Client: The target is the ribonuclease VapC from Actinomycetota: MIVVDASALLDAIGPERVNIPLVERLLDAAAMSAPHLVDVEVVSGLRRLIASGKVSAATASEVKDAILEMPIRRYAHTELTGRMWELRHNVSAYDACYIALSEALDAPLVTSDGRLARAPGHRATIELYERPI

The starting nanobody is: EVQLVESGGGLVQPGGSLRLSCAASGRTDSIYAVGWFRQAPGKGRELVASILLFLSLKYYPDSVEGRFTISRDNAKRMVYLQMNSLRAEDTAVYYCAAVDLDIKGYDWTYWGQGTQVTVSS

Computed backbone of the complex, before any changes:
């Protein structure tokens, strides 16, 4: 079981972002979990890709639908807010949501975001799959 | 190892159409994605279409959406790029490329030699 963030999902299926170690990690996972926030962040990431001309709006809509069909178990935020509050001095509430879920499930957080992977002051195991420069 | 061979390039008038073909040979069972790139003289390569084979999920940049269509014939191990409503700015060498899951990396794994597309009056 793993927890995934939006960076991992978008990097795994993005047309110009080849990240084979990340793709293999997601395919090898027995189960994927995320907070419901992941859907908002995927939509936001796709909006940025449209704005840069990397994908058309029609293509971004197909990617959105494909991610929604992936076997990802979503978790509500309500029971995570206490832990997110404790983390508030070190990480944004958005990052704390993924970290808190990873801690609660005792499951690694898989990300391609180096800033999230370097976040201090938590008990989550974070696996970083960042493309080299 | 996979070999990719493009064909179907040529000279066409603005507003015309071409269909490019990419023939794949070798061990193709671990190919995750196939894409078409183009490179105009003095410019970098840009992705103009791709398909994730497992999901049949197709990608296009805004510049070609509605004009270009990627498709595949898995039985023949072929991937096609249908290009309609061609414009002078579509003039480039077009390359087929593939991503192989069995090869660790951060770039497209295999590339064809390219086929020239020229759009002019």
């Amino acid at each position: 079981m793993i927890v995934v963030d939006a960076s991992a999902l978008l990097d795994a299926i993005g047309p110009e972002r080849v990240n084979i170690p990340l793709v293999e990690r997601l395919l090898d996972a027995a189960a994927m979990s995320a907070p419901h926030l992941v859907d908002v962040e995927v939509v936001s990431g796709l909006r940025r890709l449209i704005a840069s001309g990397k994908v058309s709006a029609a293509t971004a809509s197909e990617v959105k639908d494909a991610i929604l069909e992936m076997p990802i178990r979503r978790y509500a935020h309500t029971e995570l807010t206490g832990r997110m509050w404790e983390l508030r001095h070190n990480v944004s509430a958005y990052d704390a949501c993924y970290i808190a879920l990873s801690e609660a499930l005792d499951a690694p957080l898989v990300t391609s975001d180096g800033r999230l992977a370097r976040a201090p002051g938590h008990r989550a195991t974070i696996e970083l799959y960042e493309r080299p420069i | 190892e996979v070999q990719l061979v493009e064909s179907g390039g040529g000279l066409v008038q603005p507003g015309g159409s071409l269909r490019l073909s990419c023939a794949a040979s070798g061990r193709t069972d671990s190919i995750y994605a196939v894409g078409w790139f183009r490179q105009a003289p003095g410019k970098g390569r840009e992705l103009v279409a791709s398909i994730l084979l497992f999901l049949s999920l197709k990608y296009y940049p805004d510049s070609v959406e509605g004009r270009f269509t990627i498709s595949r014939d898995n039985a023949k191990r072929m991937v096609y790029l249908q290009m309609n409503s061609l414009r002078a700015e579509d003039t480039a060498v077009y390359y087929c490329a593939a991503v192989d899951l069995d090869i660790k990396g951060y770039d497209w794994t295999y590339w064809g030699q390219g086929t020239q597309v020229t759009v002019s009056s």

Consultant: All the structures and binding effects we discuss are inferred by computation, not observed.

Client: Numbering sequentially along each chain, the first mutant has binder swaps L52F and D107L. L52 in CDR2 rests against target I13, and D107 in CDR3 grazes target V18. Do they disrupt association?

Consultant: Yes, predicted association is severely disrupted. No reliable bound structure emerges, so there are no new contacts to read. Phenylalanine may crowd I13, or the loop may need its aspartate.

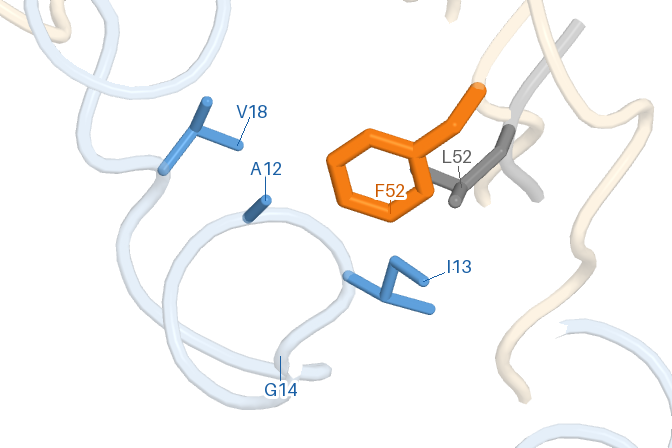
L52F is shown with the old side chain gray, the new one orange, and target A12, I13, G14 and V18 blue. These views use one predicted model apiece and draw its polar contacts as dashes; the discussion ignores those that don't recur across predictions.

Client: Binder Y59 in CDR2 hydrogen-bonds to the target's I13 backbone and lies against I13 through P15, T59 and V63. Binder Y106 in CDR3 meets target N19, P21, R131 and P132. Is Y59S with Y106F worth pursuing?

Consultant: No, it is predicted to bind far worse and cannot be placed with confidence. Serine probably leaves much of tyrosine's patch uncovered, though losing the hydroxyl at 106 could also matter.

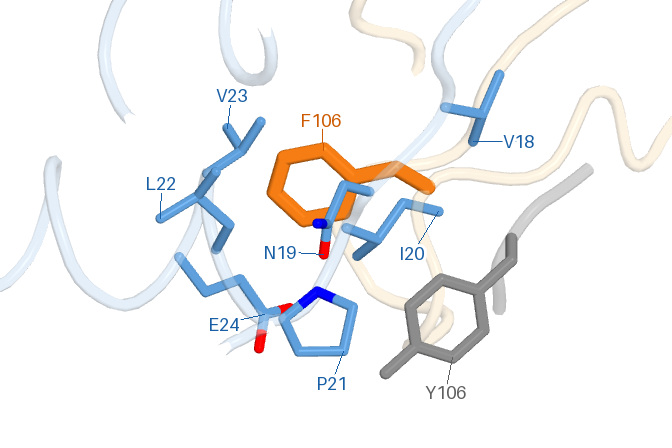
Y106F is laid onto the parent's pose beside target V18 through E24.

Client: Binder G105 shares a backbone hydrogen bond with target I20, and Y106 beside it reaches target N19, P21, R131 and P132. Would G105V with Y106D be preferred over the parent sequence?

Consultant: No, the parent is expected to bind much better, and the mutant's position is unresolved. Branched valine may strain the loop, while aspartate replaces a broad ring with a small charge poorly suited to lying against prolines.

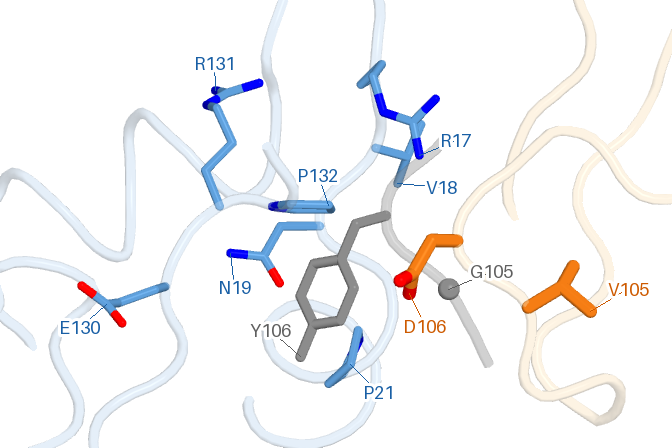
Y106D and G105V appear with target residues including N19, P21, R131 and P132.

Client: What about L53V with G105S? Binder L53 in CDR2 has no lasting target contact, and G105 has that bond to target I20. Does affinity rise or fall?

Consultant: Predicted affinity rises, making this the parent sequence. V53 still makes no lasting contact, and S105 keeps the bond. Binder Y60 adds a backbone hydrogen bond to target S56, and binder L101 reaches target L27, while binder L57 leaves target A66. The loops may settle more favorably, but neither swap can be credited alone.

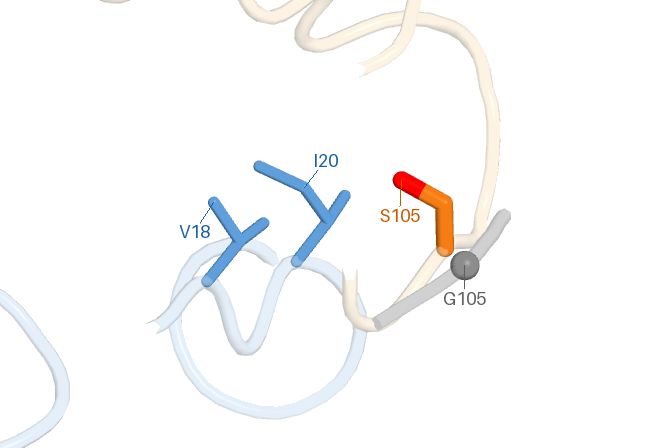
G105S is shown near target V18 and I20.

Client: In CDR3, I103 brushes target I20, and S105 bonds to its backbone. Does I103W with S105L disrupt association?

Consultant: Yes, modelled association suffers greatly, with no dependable arrangement on the target. Both swaps add bulk, which may keep the loop's backbone from approaching I20.

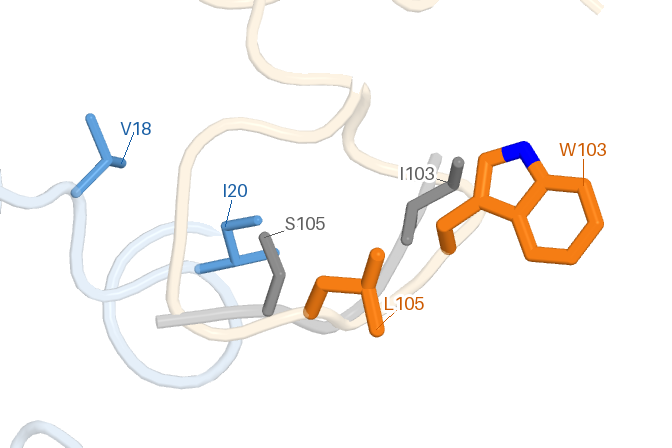
S105L and I103W appear beside target V18 and I20.

Client: Also in CDR3, D100 skims target I20, and W108 sits against target V18. Is D100T with W108Y worth pursuing?

Consultant: Not for binding, which is predicted to be about unchanged, so the parent stays. Both new residues keep the old contacts, suggesting a smaller ring can cover V18. Elsewhere, gains and losses may offset each other: binder Y32 gains target I20, for instance, while binder K104 loses its salt bridge to target E24.

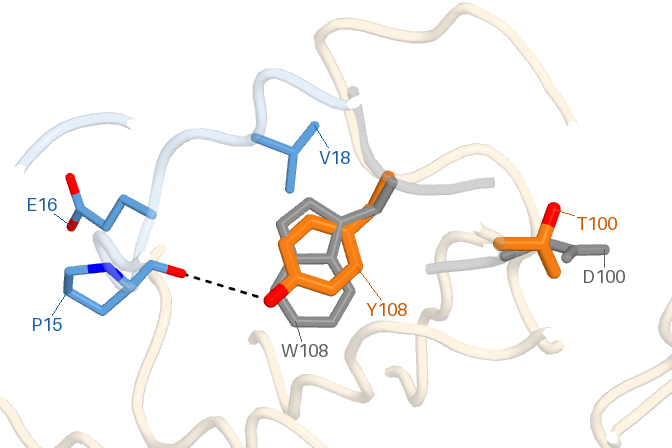
W108Y and D100T are shown with target P15, E16 and V18.

Client: Would F54I with D100T be preferred over the parent sequence? F54 in CDR2 has no consistent target contact, and binder D100 only skims target I20.

Consultant: Yes, it is predicted to bind better, and both swaps carry forward. Neither position changes its contacts. Binder Y32 gains target I20 as binder L101 loses it, and binder D62 loses a backbone bond to target G53. These shifts don't clearly explain the improvement.

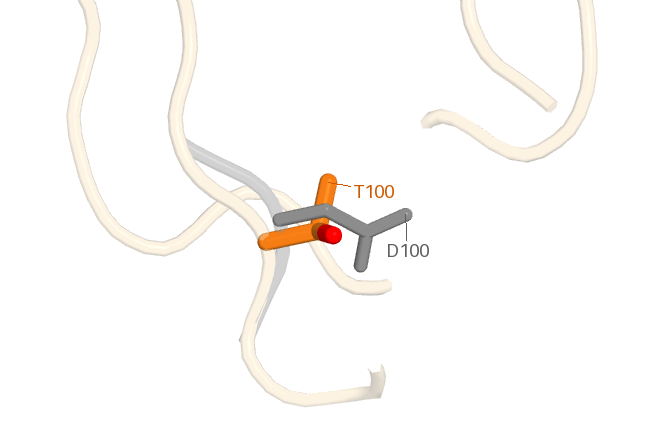
D100T is shown with no target residue near enough to draw.

Client: Take L55I with Y59R in CDR2. L55 lightly touches target I13; Y59 bonds to the I13 backbone and covers target G14, P15, T59 and V63. Does this mutant gain or lose affinity?

Consultant: It gains predicted affinity and becomes the parent sequence. R59 hydrogen-bonds to the backbones of both I13 and G14, retaining the packing except at V63. I55 grazes target I13 and A66. Binder D62 regains its bond to target G53, while binder Y60 loses its added bond to target S56. Arginine plausibly fits because its long stem covers the surface while its tip donates hydrogen bonds to backbone carbonyls, though L55I may contribute.

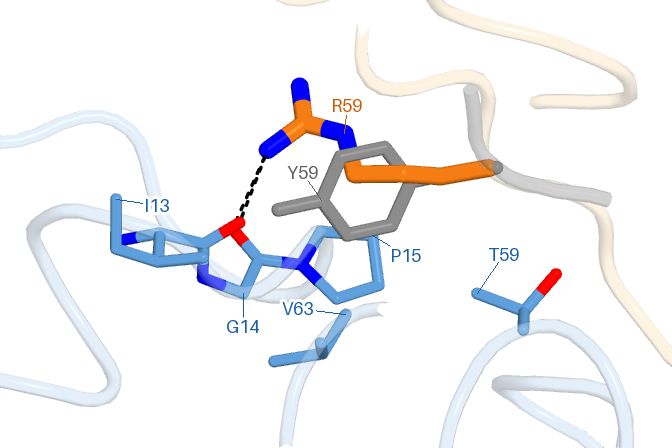
Y59R appears among target I13, G14, P15, T59 and V63.

Client: Y32 in CDR1 bonds to the target's A12 backbone and leans on I20 and V23. Binder R59 bonds to target I13 and G14. Does Y32L with R59S disrupt association?

Consultant: Yes, heavily in the prediction, which yields no trustworthy complex. Leucine has no hydroxyl for bonding, and serine is probably too short to replace arginine, so two anchors may go at once.

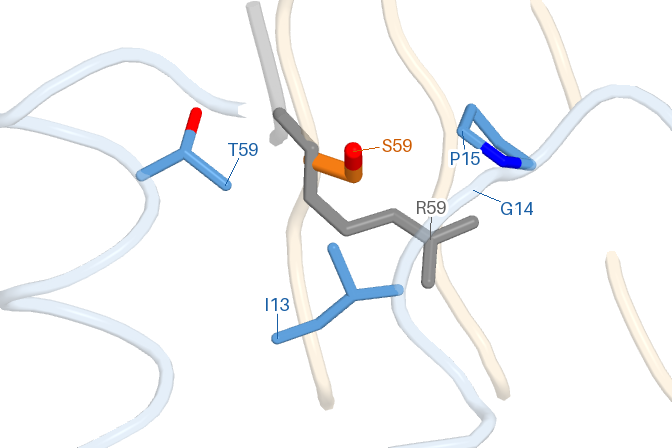
R59S is shown against target I13, G14, P15 and T59.

Client: Binder T100 and I103 each make only glancing contact with target I20. Is T100V with I103G worth pursuing?

Consultant: No, computed binding is far worse, and the placement is uncertain. Such light contacts don't explain that. Glycine's flexibility or the loss of threonine's hydroxyl might unsettle CDR3.

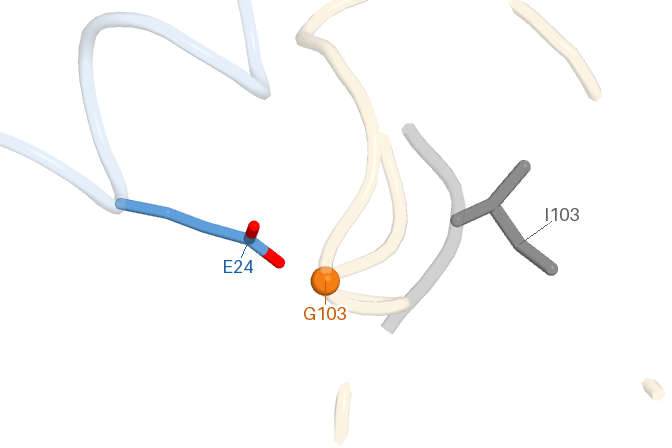
I103G is overlaid on the parent's pose near target E24.

Client: In CDR2, L57 lies against target E62 and V63, and K58 just reaches target T59. Would L57M with K58N be preferred over the parent sequence?

Consultant: No, the two are predicted to bind about equally, so the parent stays. M57 keeps leucine's contacts and adds target I13, while N58 brushes target T59 and E62. Flexible methionine seems a fair substitute against this helix, but extra contacts need not bring an advantage.

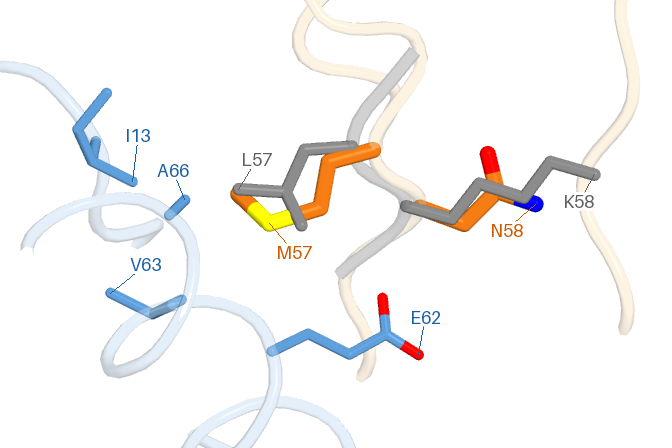
L57M and K58N appear with target I13, E62, V63 and A66.

Client: Binder Y106 now spans target N19, P21 and E130 through P132, and W108 covers target V18. Does Y106L with W108V gain or lose affinity?

Consultant: It loses a great deal of predicted affinity and has no convincing bound position. Both aromatic rings give way to smaller side chains, which probably cannot cover these target loops.

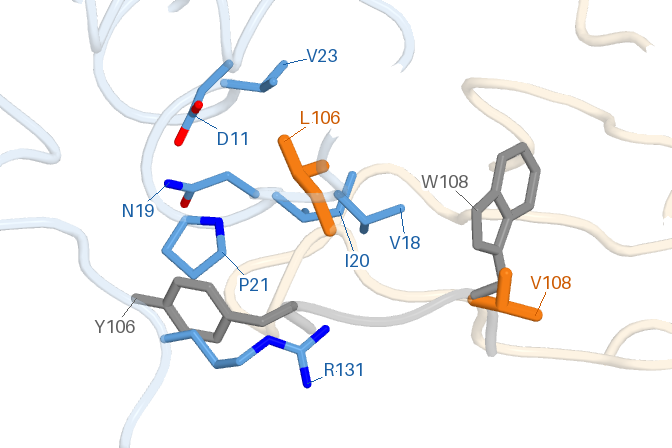
Y106L and W108V are laid onto the parent's pose near target residues including V18, N19, P21 and R131.

Client: Binder I55 grazes target I13 and A66, while binder L57 rests on target E62 and V63. Does I55L with L57F disrupt association?

Consultant: Yes, expected association is much weaker, without a reliable structure. Earlier parents have leucine at 55, so I suspect the rigid ring at 57 fits poorly against the helix, although that swap isn't isolated.

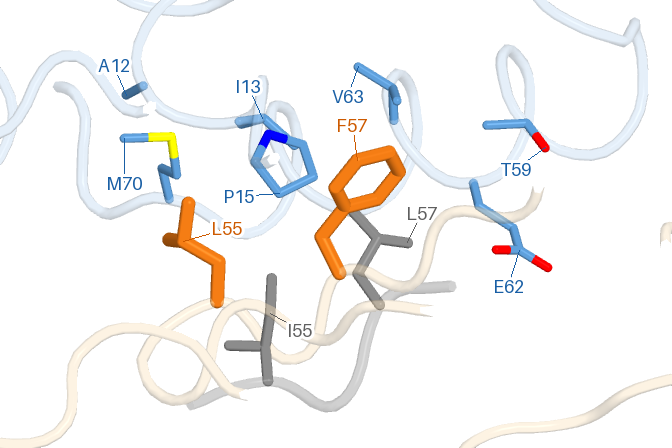
L57F and I55L are shown with target residues including I13, T59, E62 and V63.

Client: In CDR3, L101 contacts target L27, and I103 brushes target I20. Is L101S with I103N worth pursuing?

Consultant: No, it is predicted to bind far worse, with no clear docking position. Polar side chains probably suit this hydrophobic helix face poorly, and they may also reshape the loop.

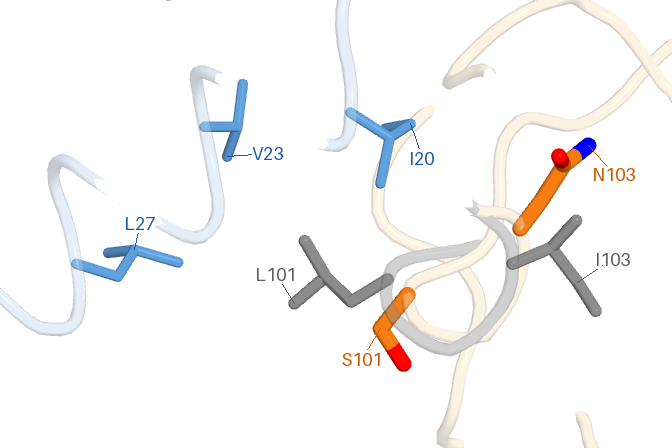
L101S and I103N are overlaid on the parent's pose by target I20, V23 and L27.

Client: Binder R59 bonds to the backbones of target I13 and G14, and S105 to that of target I20. Would R59Y with S105G be preferred over the parent sequence?

Consultant: No, the parent is predicted to bind far better. Y59 now lies against target P15, V55 and T59 and bonds to the target's K54 backbone instead, while G105 keeps the I20 bond. Losing arginine's bonds and loosening CDR3 may both cost something. Tyrosine also sits differently than in the starting design, suggesting its fit depends on the other swaps.

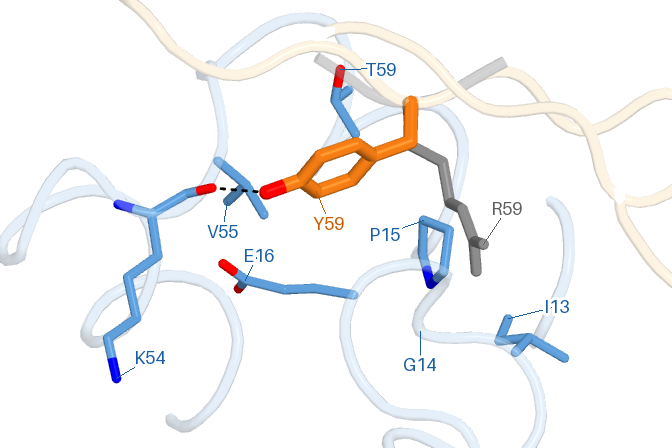
R59Y appears with target I13 through E16, K54, V55 and T59.

Client: Binder K104 lightly touches target I20, P21 and E24, and Y106 spans target N19, P21 and E130 through P132. Does K104N with Y106I gain or lose affinity?

Consultant: Predicted affinity drops sharply, and the complex is too uncertain to read. Isoleucine probably cannot bridge those segments as a flat ring does, though the lost lysine charge may contribute.

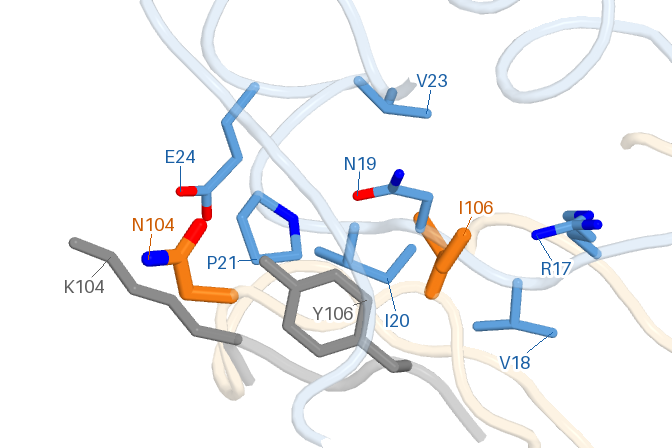
Y106I and K104N are laid onto the parent's pose near target residues including N19, I20, P21 and E24.

Client: Which design comes out best overall?

Consultant: The one carrying L53V, F54I, L55I, Y59R, D100T and G105S. It has a confidently modelled interface and is predicted to bind far better than the start: EVQLVESGGGLVQPGGSLRLSCAASGRTDSIYAVGWFRQAPGKGRELVASILVIISLKRYPDSVEGRFTISRDNAKRMVYLQMNSLRAEDTAVYYCAAVTLDIKSYDWTYWGQGTQVTVSS

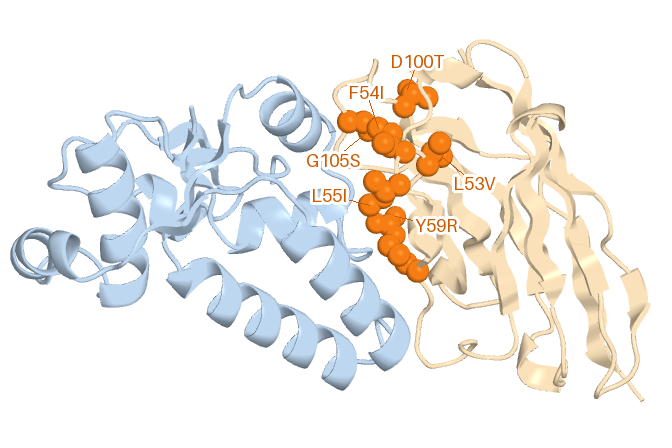
The whole final complex shows the target in pale blue, the binder in pale orange, and side chains that differ from the start as orange spheres.

Client: What does this target want from a binder?

Consultant: The predictions favor hydrogen bonds to its exposed backbone, surrounded by well-fitted packing. Binder Y32 and R59 supply long hydrogen-bond donors for target A12 through G14. The binder's own backbone at Y60, D62 and S105 pairs with target S56, G53 and I20, respectively. Binder E65 also bonds to target S56, and binder D107 forms a salt bridge with target R131.

For packing, they favor aliphatic side chains at binder 52, 57, 99 and 101, facing target I13, V63, V18 and L27, respectively. They also favor tyrosine at binder 106, bridging target N19 and P21 to the target's tail, and an aromatic ring at binder 108 over target V18.

They disfavor mutants that put rings at binder 52 or 57, exceed serine's size at 105, shorten 59, replace Y106, or strip hydrophobic side chains from 101 and 103. Since the swaps come in pairs, each single-position preference remains an inference.